The target was the catalytic subunit of protein phosphatase 5 (Amniota), possibly a single domain of it.

Target sequence, whose residues carry no prefix: AKDYENAIKFYSQAIELNPSNAIYYGNRSLAYLRTECYGYALADATRAIELDKKYIKGYYRRAASNMALGKFRAALRDYETILSGSVGQGEGPGP

Starting antibody Fv, numbered sequentially along its heavy (H:) and light (L:) chains: VH: EVQLLESGGGLEQPGGSLRLSCVVSGFTFRDYTMNWVRQAPGKGLEWVAIIFTYVPKTYHADSVKGRFTISRDDSKNTLFLQMNNLRAEDTAVYYCTTETYSRSGEGFAFWGQGTLVTVSS VL: DIVMTQSPLSLPVSPGEPASISCRSTQSLLVNGYNELDWYLQKPGQSPQLLIYLASKRASGVPDRFSGSGSGTYFTLKISRVEAEDFGVYYCVQGLTAPLTFGQGTKLEIK

Co-folded model of the target and the binder:
């Protein structure tokens, strides 16, 4: 828990220096997932995907966040995107 | 041809148990997230439980949590609902369903014809 | 839980007339550009069948006299001209979050 709290601090500082790096948001989202801060995890994963539509881990982070929040259909949509190889393709209804 | 065939319904006493089955054909069962949905006689639709295919997760409605358990056997293309400690309010037609899917712009959700569970003294 | 409220609960209509059914949710159903709202029709003695998904898209095989609209917390199903096979009970359901919740149903019946 303390290691993930430190990770949140580090990536928050990295984001202040470079707010366009999708990986920083993806890594902070993971740290929020591990500390059960699911709303924050969702927001960061969403931002990571907005910055880079081809960032596969962003979709995994968003799916995990939505699953933890009980938002099943949203999570299924992202899992389908990862599994079908559609990352970065166009928006489509899923599953 | 897609078919979802529920079975295992019947008459039971309060406190009893039943196991519902839904045998699926016409699509690759293991790729689909599945639900049970029930409808009490003359009433509306009530979601009961969901089982995911991508993660080992299930969720149950509060009204059945601790009493009902959804499960699946992908090798037999079969969805299950174990129903324990039955109550009169569990009386309903139980439907096996997929989630709503869209493939190539065509949306669908498959439903079985249902199996009736009656719980009375 | 997200509560889904349909109106009206009973809608008498003659064949050939239009019909409109509304569905309101206690929380926004809009996520990442998608409204997670489906419409079903249950004809007498039958299982429910999907009519509309994602608030506005017709399911496979559904005639174009059915249309869905709305976003966020308020949604409408319209039938431009009701036909004999359209009578039954219509349900909206939110697919956003557990527990999945249905509206109370709207019975479309012959006037």

Nothing was measured at the bench; all structures and effects on binding were a model's predictions.

H:T53→A scored below the parent sequence, meaning the best design so far, here the starting Fv. This CDR-H2 threonine had no consistent target contact, and the mutant could not be placed reliably, so contacts did not explain the loss.

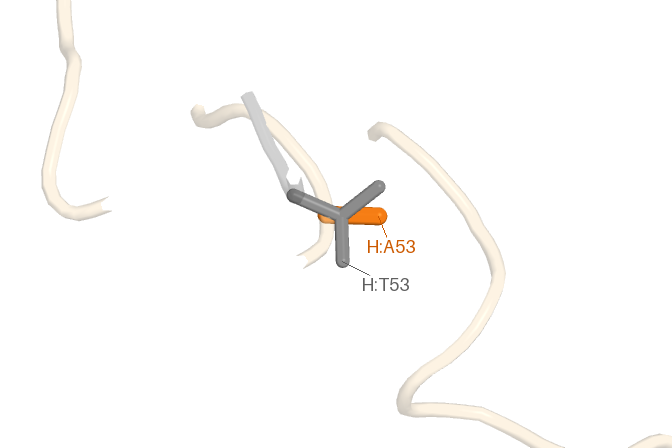
H:T53→A is overlaid on the parent's pose, old side chain gray and new orange, with no target residue (blue in other close-ups) near enough to draw. Here and below, any dashes link polar atoms that lie close in one sampled model; the description keeps to bonds found in a majority of the models.

H:F52→S was computed to be unfavorable. The CDR-H2 phenylalanine had rested against M67, F72 and L76, whereas the mutant had no dependable binding pose. A small polar serine was probably a poor cover for this hydrophobic patch.

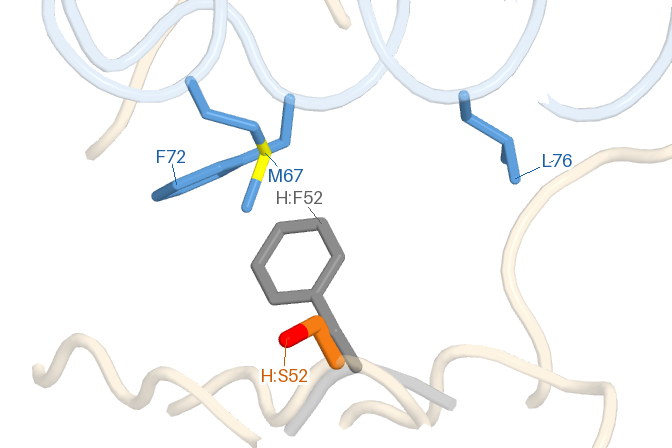
H:F52→S is shown with target M67, F72 and L76.

L:E36→F was expected to reduce affinity. The CDR-L1 glutamate had lain against R73 and formed a salt bridge with R77. The mutant's placement was uncertain, but trading a carboxylate for a bulky neutral ring plausibly left these arginines short of countercharge.

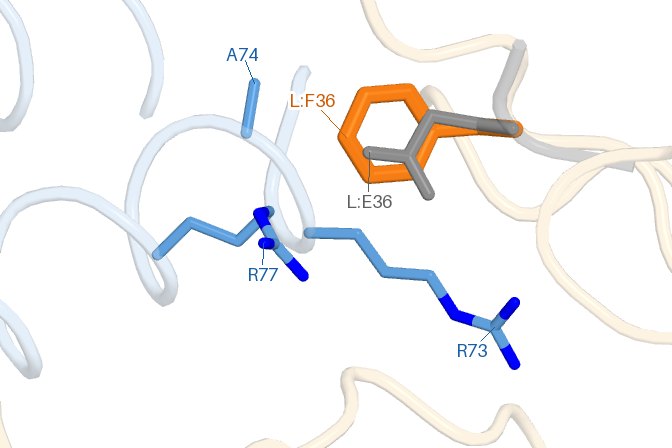
L:E36→F is shown with target R73, A74 and R77.

L:L100→F scored level with the parent sequence and was not kept. The CDR-L3 leucine had only grazed F72, while phenylalanine pressed against both F72 and R73. Meanwhile, L:Y34 lost its hydrogen bond to the G92 backbone and L:E36 its packing with R73, which may have cancelled the gain.

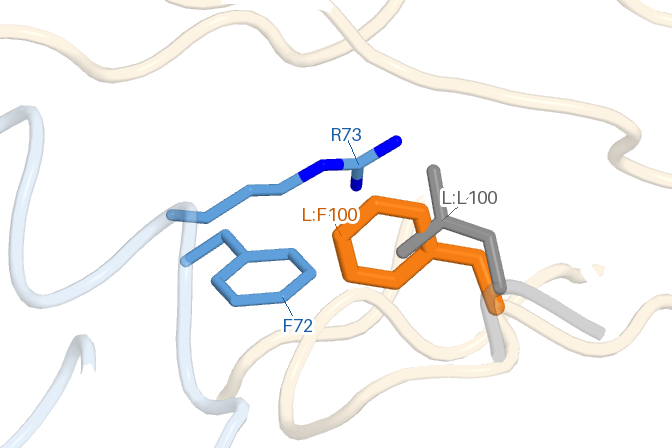
L:L100→F appears beside target F72 and R73.

L:V31→H scored above the starting Fv and became the parent sequence. Valine in CDR-L1 had made marginal contact with A74; histidine hydrogen-bonded to N66 and leaned on K71. Its polar ring seemed to suit these neighbors well enough to outweigh the loss of hydrogen bonds from L:Y34 to the G92 backbone and between the L:A98 and G70 backbones.

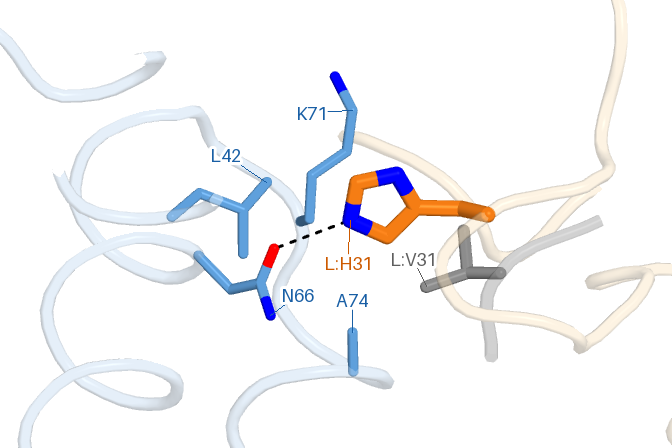
L:V31→H is shown with target L42, N66, K71 and A74.

H:F52→L + L:T97→V was computed to be favorable, and both mutations were carried forward. Leucine retained the contacts with M67 and F72, suggesting, alongside the serine result, that this position needed hydrophobic bulk but not necessarily a ring. In CDR-L3, valine exchanged threonine's hydrogen bond to the G70 backbone for packing against G70 and K71.

Elsewhere, H:Y59 gained contact with G70 and a hydrogen bond to the M67 backbone, and L:Y34 recovered its bond to G92. H:Y101 eased away from E80, as did L:H31 and L:L96 from K71. Neither mutation was tested alone, so the credit belonged to the pair.

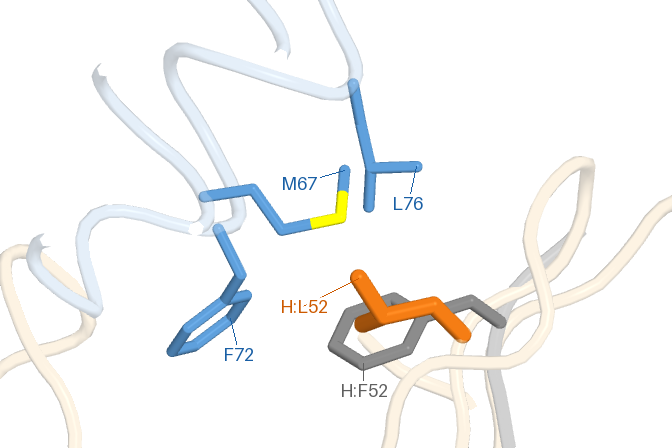
H:F52→L is shown with target M67, F72 and L76.

L:L96→R + L:L100→E scored far below the parent sequence. In CDR-L3, L:L96 had brushed G70, K71 and F72, and L:L100 had sat against F72. No trustworthy pose emerged for the mutant. Placing charges around a hydrophobic ring was a likely cost, and the arginine may have been repelled by K71, but the two effects could not be separated.

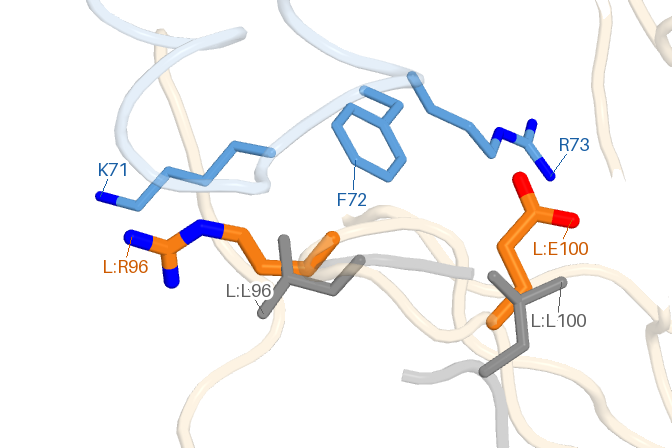
L:L96→R + L:L100→E is shown with target K71, F72 and R73.

H:Y101→H + H:G105→Q was expected to enhance affinity, and the pair entered the parent sequence. The tyrosine had touched E80 only lightly, while the glycine and both new CDR-H3 residues lacked persistent target contacts. The contacts therefore offered no explanation, and neither mutation could be singled out.

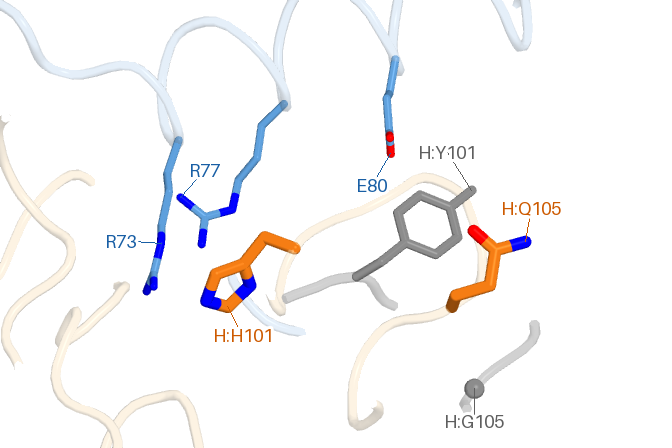
H:Y101→H + H:G105→Q is shown with target R73, R77 and E80.

L:G95→A scored above the parent sequence and was retained. Glycine in CDR-L3 had skimmed F72 and R73, whereas alanine fitted against R73. H:T100 also gained a hydrogen bond to R73 and H:H101 reached L76, although L:K57 lost its bond to the G94 backbone. The added methyl may have filled a small gap and helped hold the arginine among its partners.

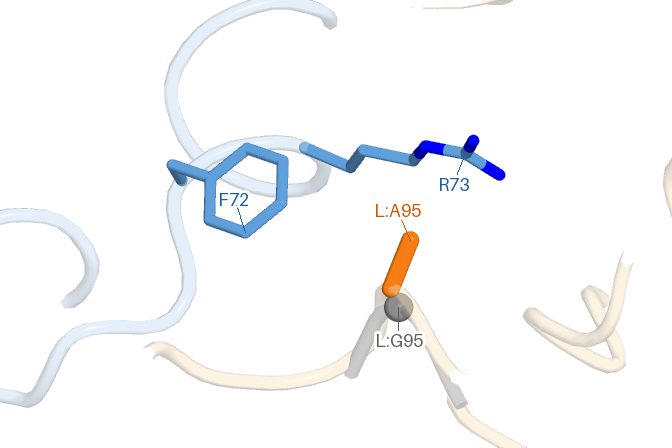
L:G95→A appears beside target F72 and R73.

H:F29→V + L:N32→Q was computed to be about neutral, leaving the parent sequence unchanged. Neither residue at the CDR-H1 position engaged the target steadily. In CDR-L1, asparagine had been on the fringe of E91, G92 and P93, while glutamine met R62 and hydrogen-bonded to N66.

L:H31 also regained its interactions with N66 and K71. Against this, H:K57 lost contact with M67, and the hydrogen bonds from H:H101 to E80 and L:Y34 to G92 disappeared. The mutant seemed to redistribute contacts without a net benefit.

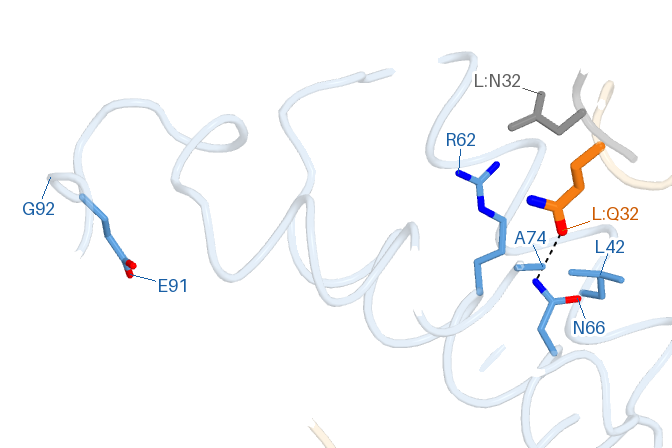
L:N32→Q is shown with target L42, R62, N66, A74, E91 and G92.

With H:E106→A, affinity was expected to fall. The CDR-H3 glutamate had no stable target contact, while alanine settled against R73. New hydrogen bonds linked L:N32 to E91 and L:K57 to the G94 and P95 backbones, but H:Y59 lost its packing with F72 and H:T100 its bond to R73. Those central contacts perhaps mattered more, and removing negative charge near the arginines may have added to the cost.

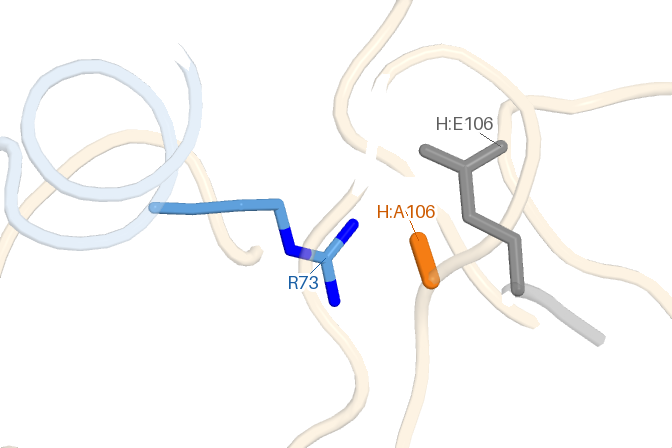
H:E106→A is shown beside target R73, with the parent overlaid on the mutant's pose.

L:A98→T scored about the same as the parent sequence and was not adopted. Both residues contacted F72 and formed a backbone-to-backbone hydrogen bond with G70. That bond needed no particular side chain, which probably explained the tolerance at this CDR-L3 position.

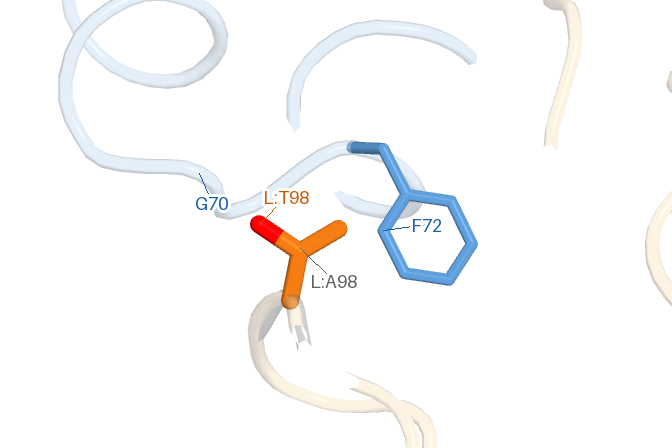
L:A98→T appears beside target G70 and F72.

H:E99→Q was computed to be unfavorable. The CDR-H3 glutamate had lain against F72 and formed a salt bridge with R73; glutamine kept only a glancing contact with R73. Given their similar sizes, the missing charge was the likely cause.

H:T100 also lost its bond to R73, and H:Y59 its interactions with M67 and G70. New salt bridges from H:E106 to R73 and R77, with a hydrogen bond from L:H31 to N66, apparently did not compensate.

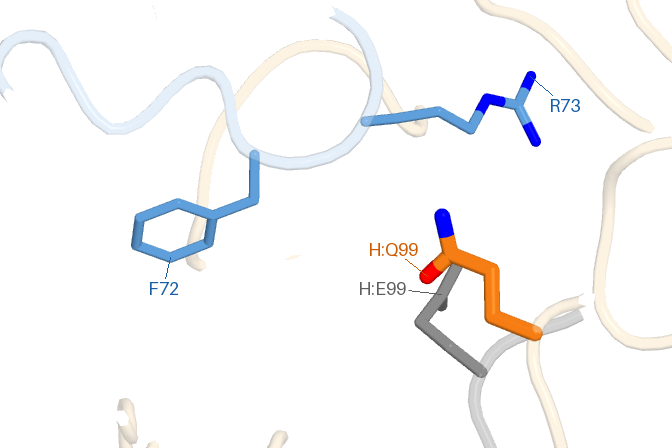
H:E99→Q is shown with target F72 and R73.

The H:R103→Y mutant scored below the parent sequence. Arginine in CDR-H3 had rested on E80. Tyrosine kept that contact, reached S84 and hydrogen-bonded to E80 through its own backbone, while H:H101 lost contact with L76. That loss, or the removal of positive charge beside E80, may have outweighed the additions.

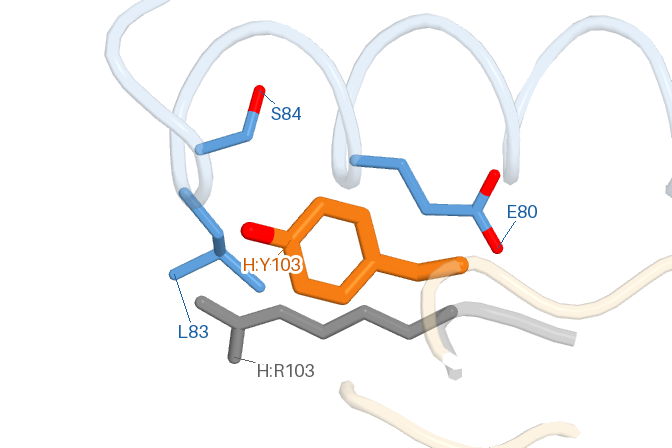
H:R103→Y is shown with target E80, L83 and S84.

L:L54→F was expected to reduce affinity. The CDR-L2 leucine had just reached R73 and R77, whereas phenylalanine lay against P93, and L:K57 gained hydrogen bonds to the G94 and P95 backbones. These contacts did not account for the decline, though the larger ring may have fitted poorly near the arginines.

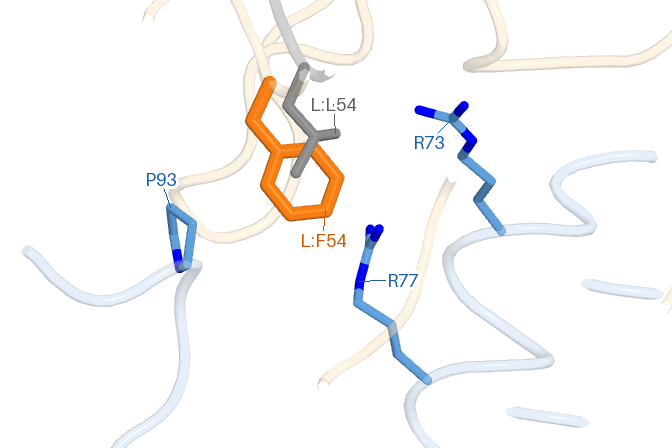
L:L54→F is shown with target R73, R77 and P93.

The best design was the mutant obtained at the L:G95→A step, carrying H:F52→L + H:Y101→H + H:G105→Q + L:V31→H + L:G95→A + L:T97→V. It scored far above the starting Fv, and its interface was predicted with moderate confidence.

Final sequence: VH: EVQLLESGGGLEQPGGSLRLSCVVSGFTFRDYTMNWVRQAPGKGLEWVAIILTYVPKTYHADSVKGRFTISRDDSKNTLFLQMNNLRAEDTAVYYCTTETHSRSQEGFAFWGQGTLVTVSS VL: DIVMTQSPLSLPVSPGEPASISCRSTQSLLHNGYNELDWYLQKPGQSPQLLIYLASKRASGVPDRFSGSGSGTYFTLKISRVEAEDFGVYYCVQALVAPLTFGQGTKLEIK

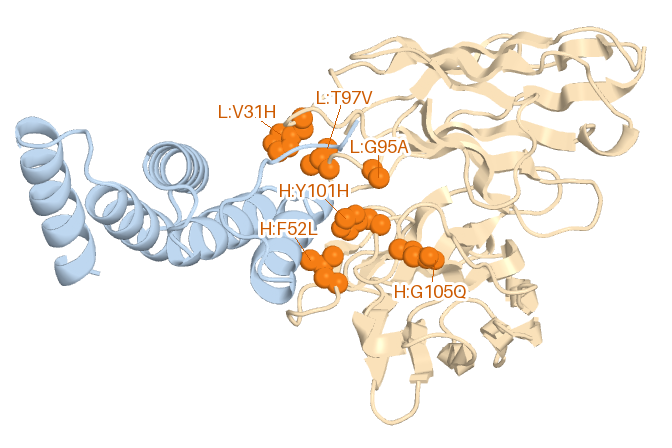
The final complex is shown with the target pale blue, the binder pale orange and side chains that differ from the start as orange spheres.

Overall, the predictions favored a binder that covered the target's hydrophobic helical surface and met its arginines with acids. M67 and F72 were suited by nonpolar side chains: H:L52 against both, H:V55 against M67, and H:I50, H:Y59 and L:L100 around F72. H:T33 met L76, and H:Y54 extended the cover over L76, Y79 and L83 while hydrogen-bonding to E80. R73 paired with the carboxylates of H:E99, L:E36 and L:D38, with L:E36 also serving R77, and was further held by H:T100 and a small alanine at L:95.

At the edges, the predictions favored histidine at L:31 and, as parts of paired mutations, valine at L:97, histidine at H:101 and glutamine at H:105. L:98 accepted alanine or threonine while its backbone bonded to G70. The changes to avoid were neutralizing H:E99, H:E106 or L:E36, putting serine at H:52, alanine at H:53 or tyrosine at H:103, and above all charging both CDR-L3 leucines beside F72. Enlarging L:L54 or L:L100 to phenylalanine, or adding hydrogen bonds to the target's terminal G94 and P95, brought no predicted gain in affinity.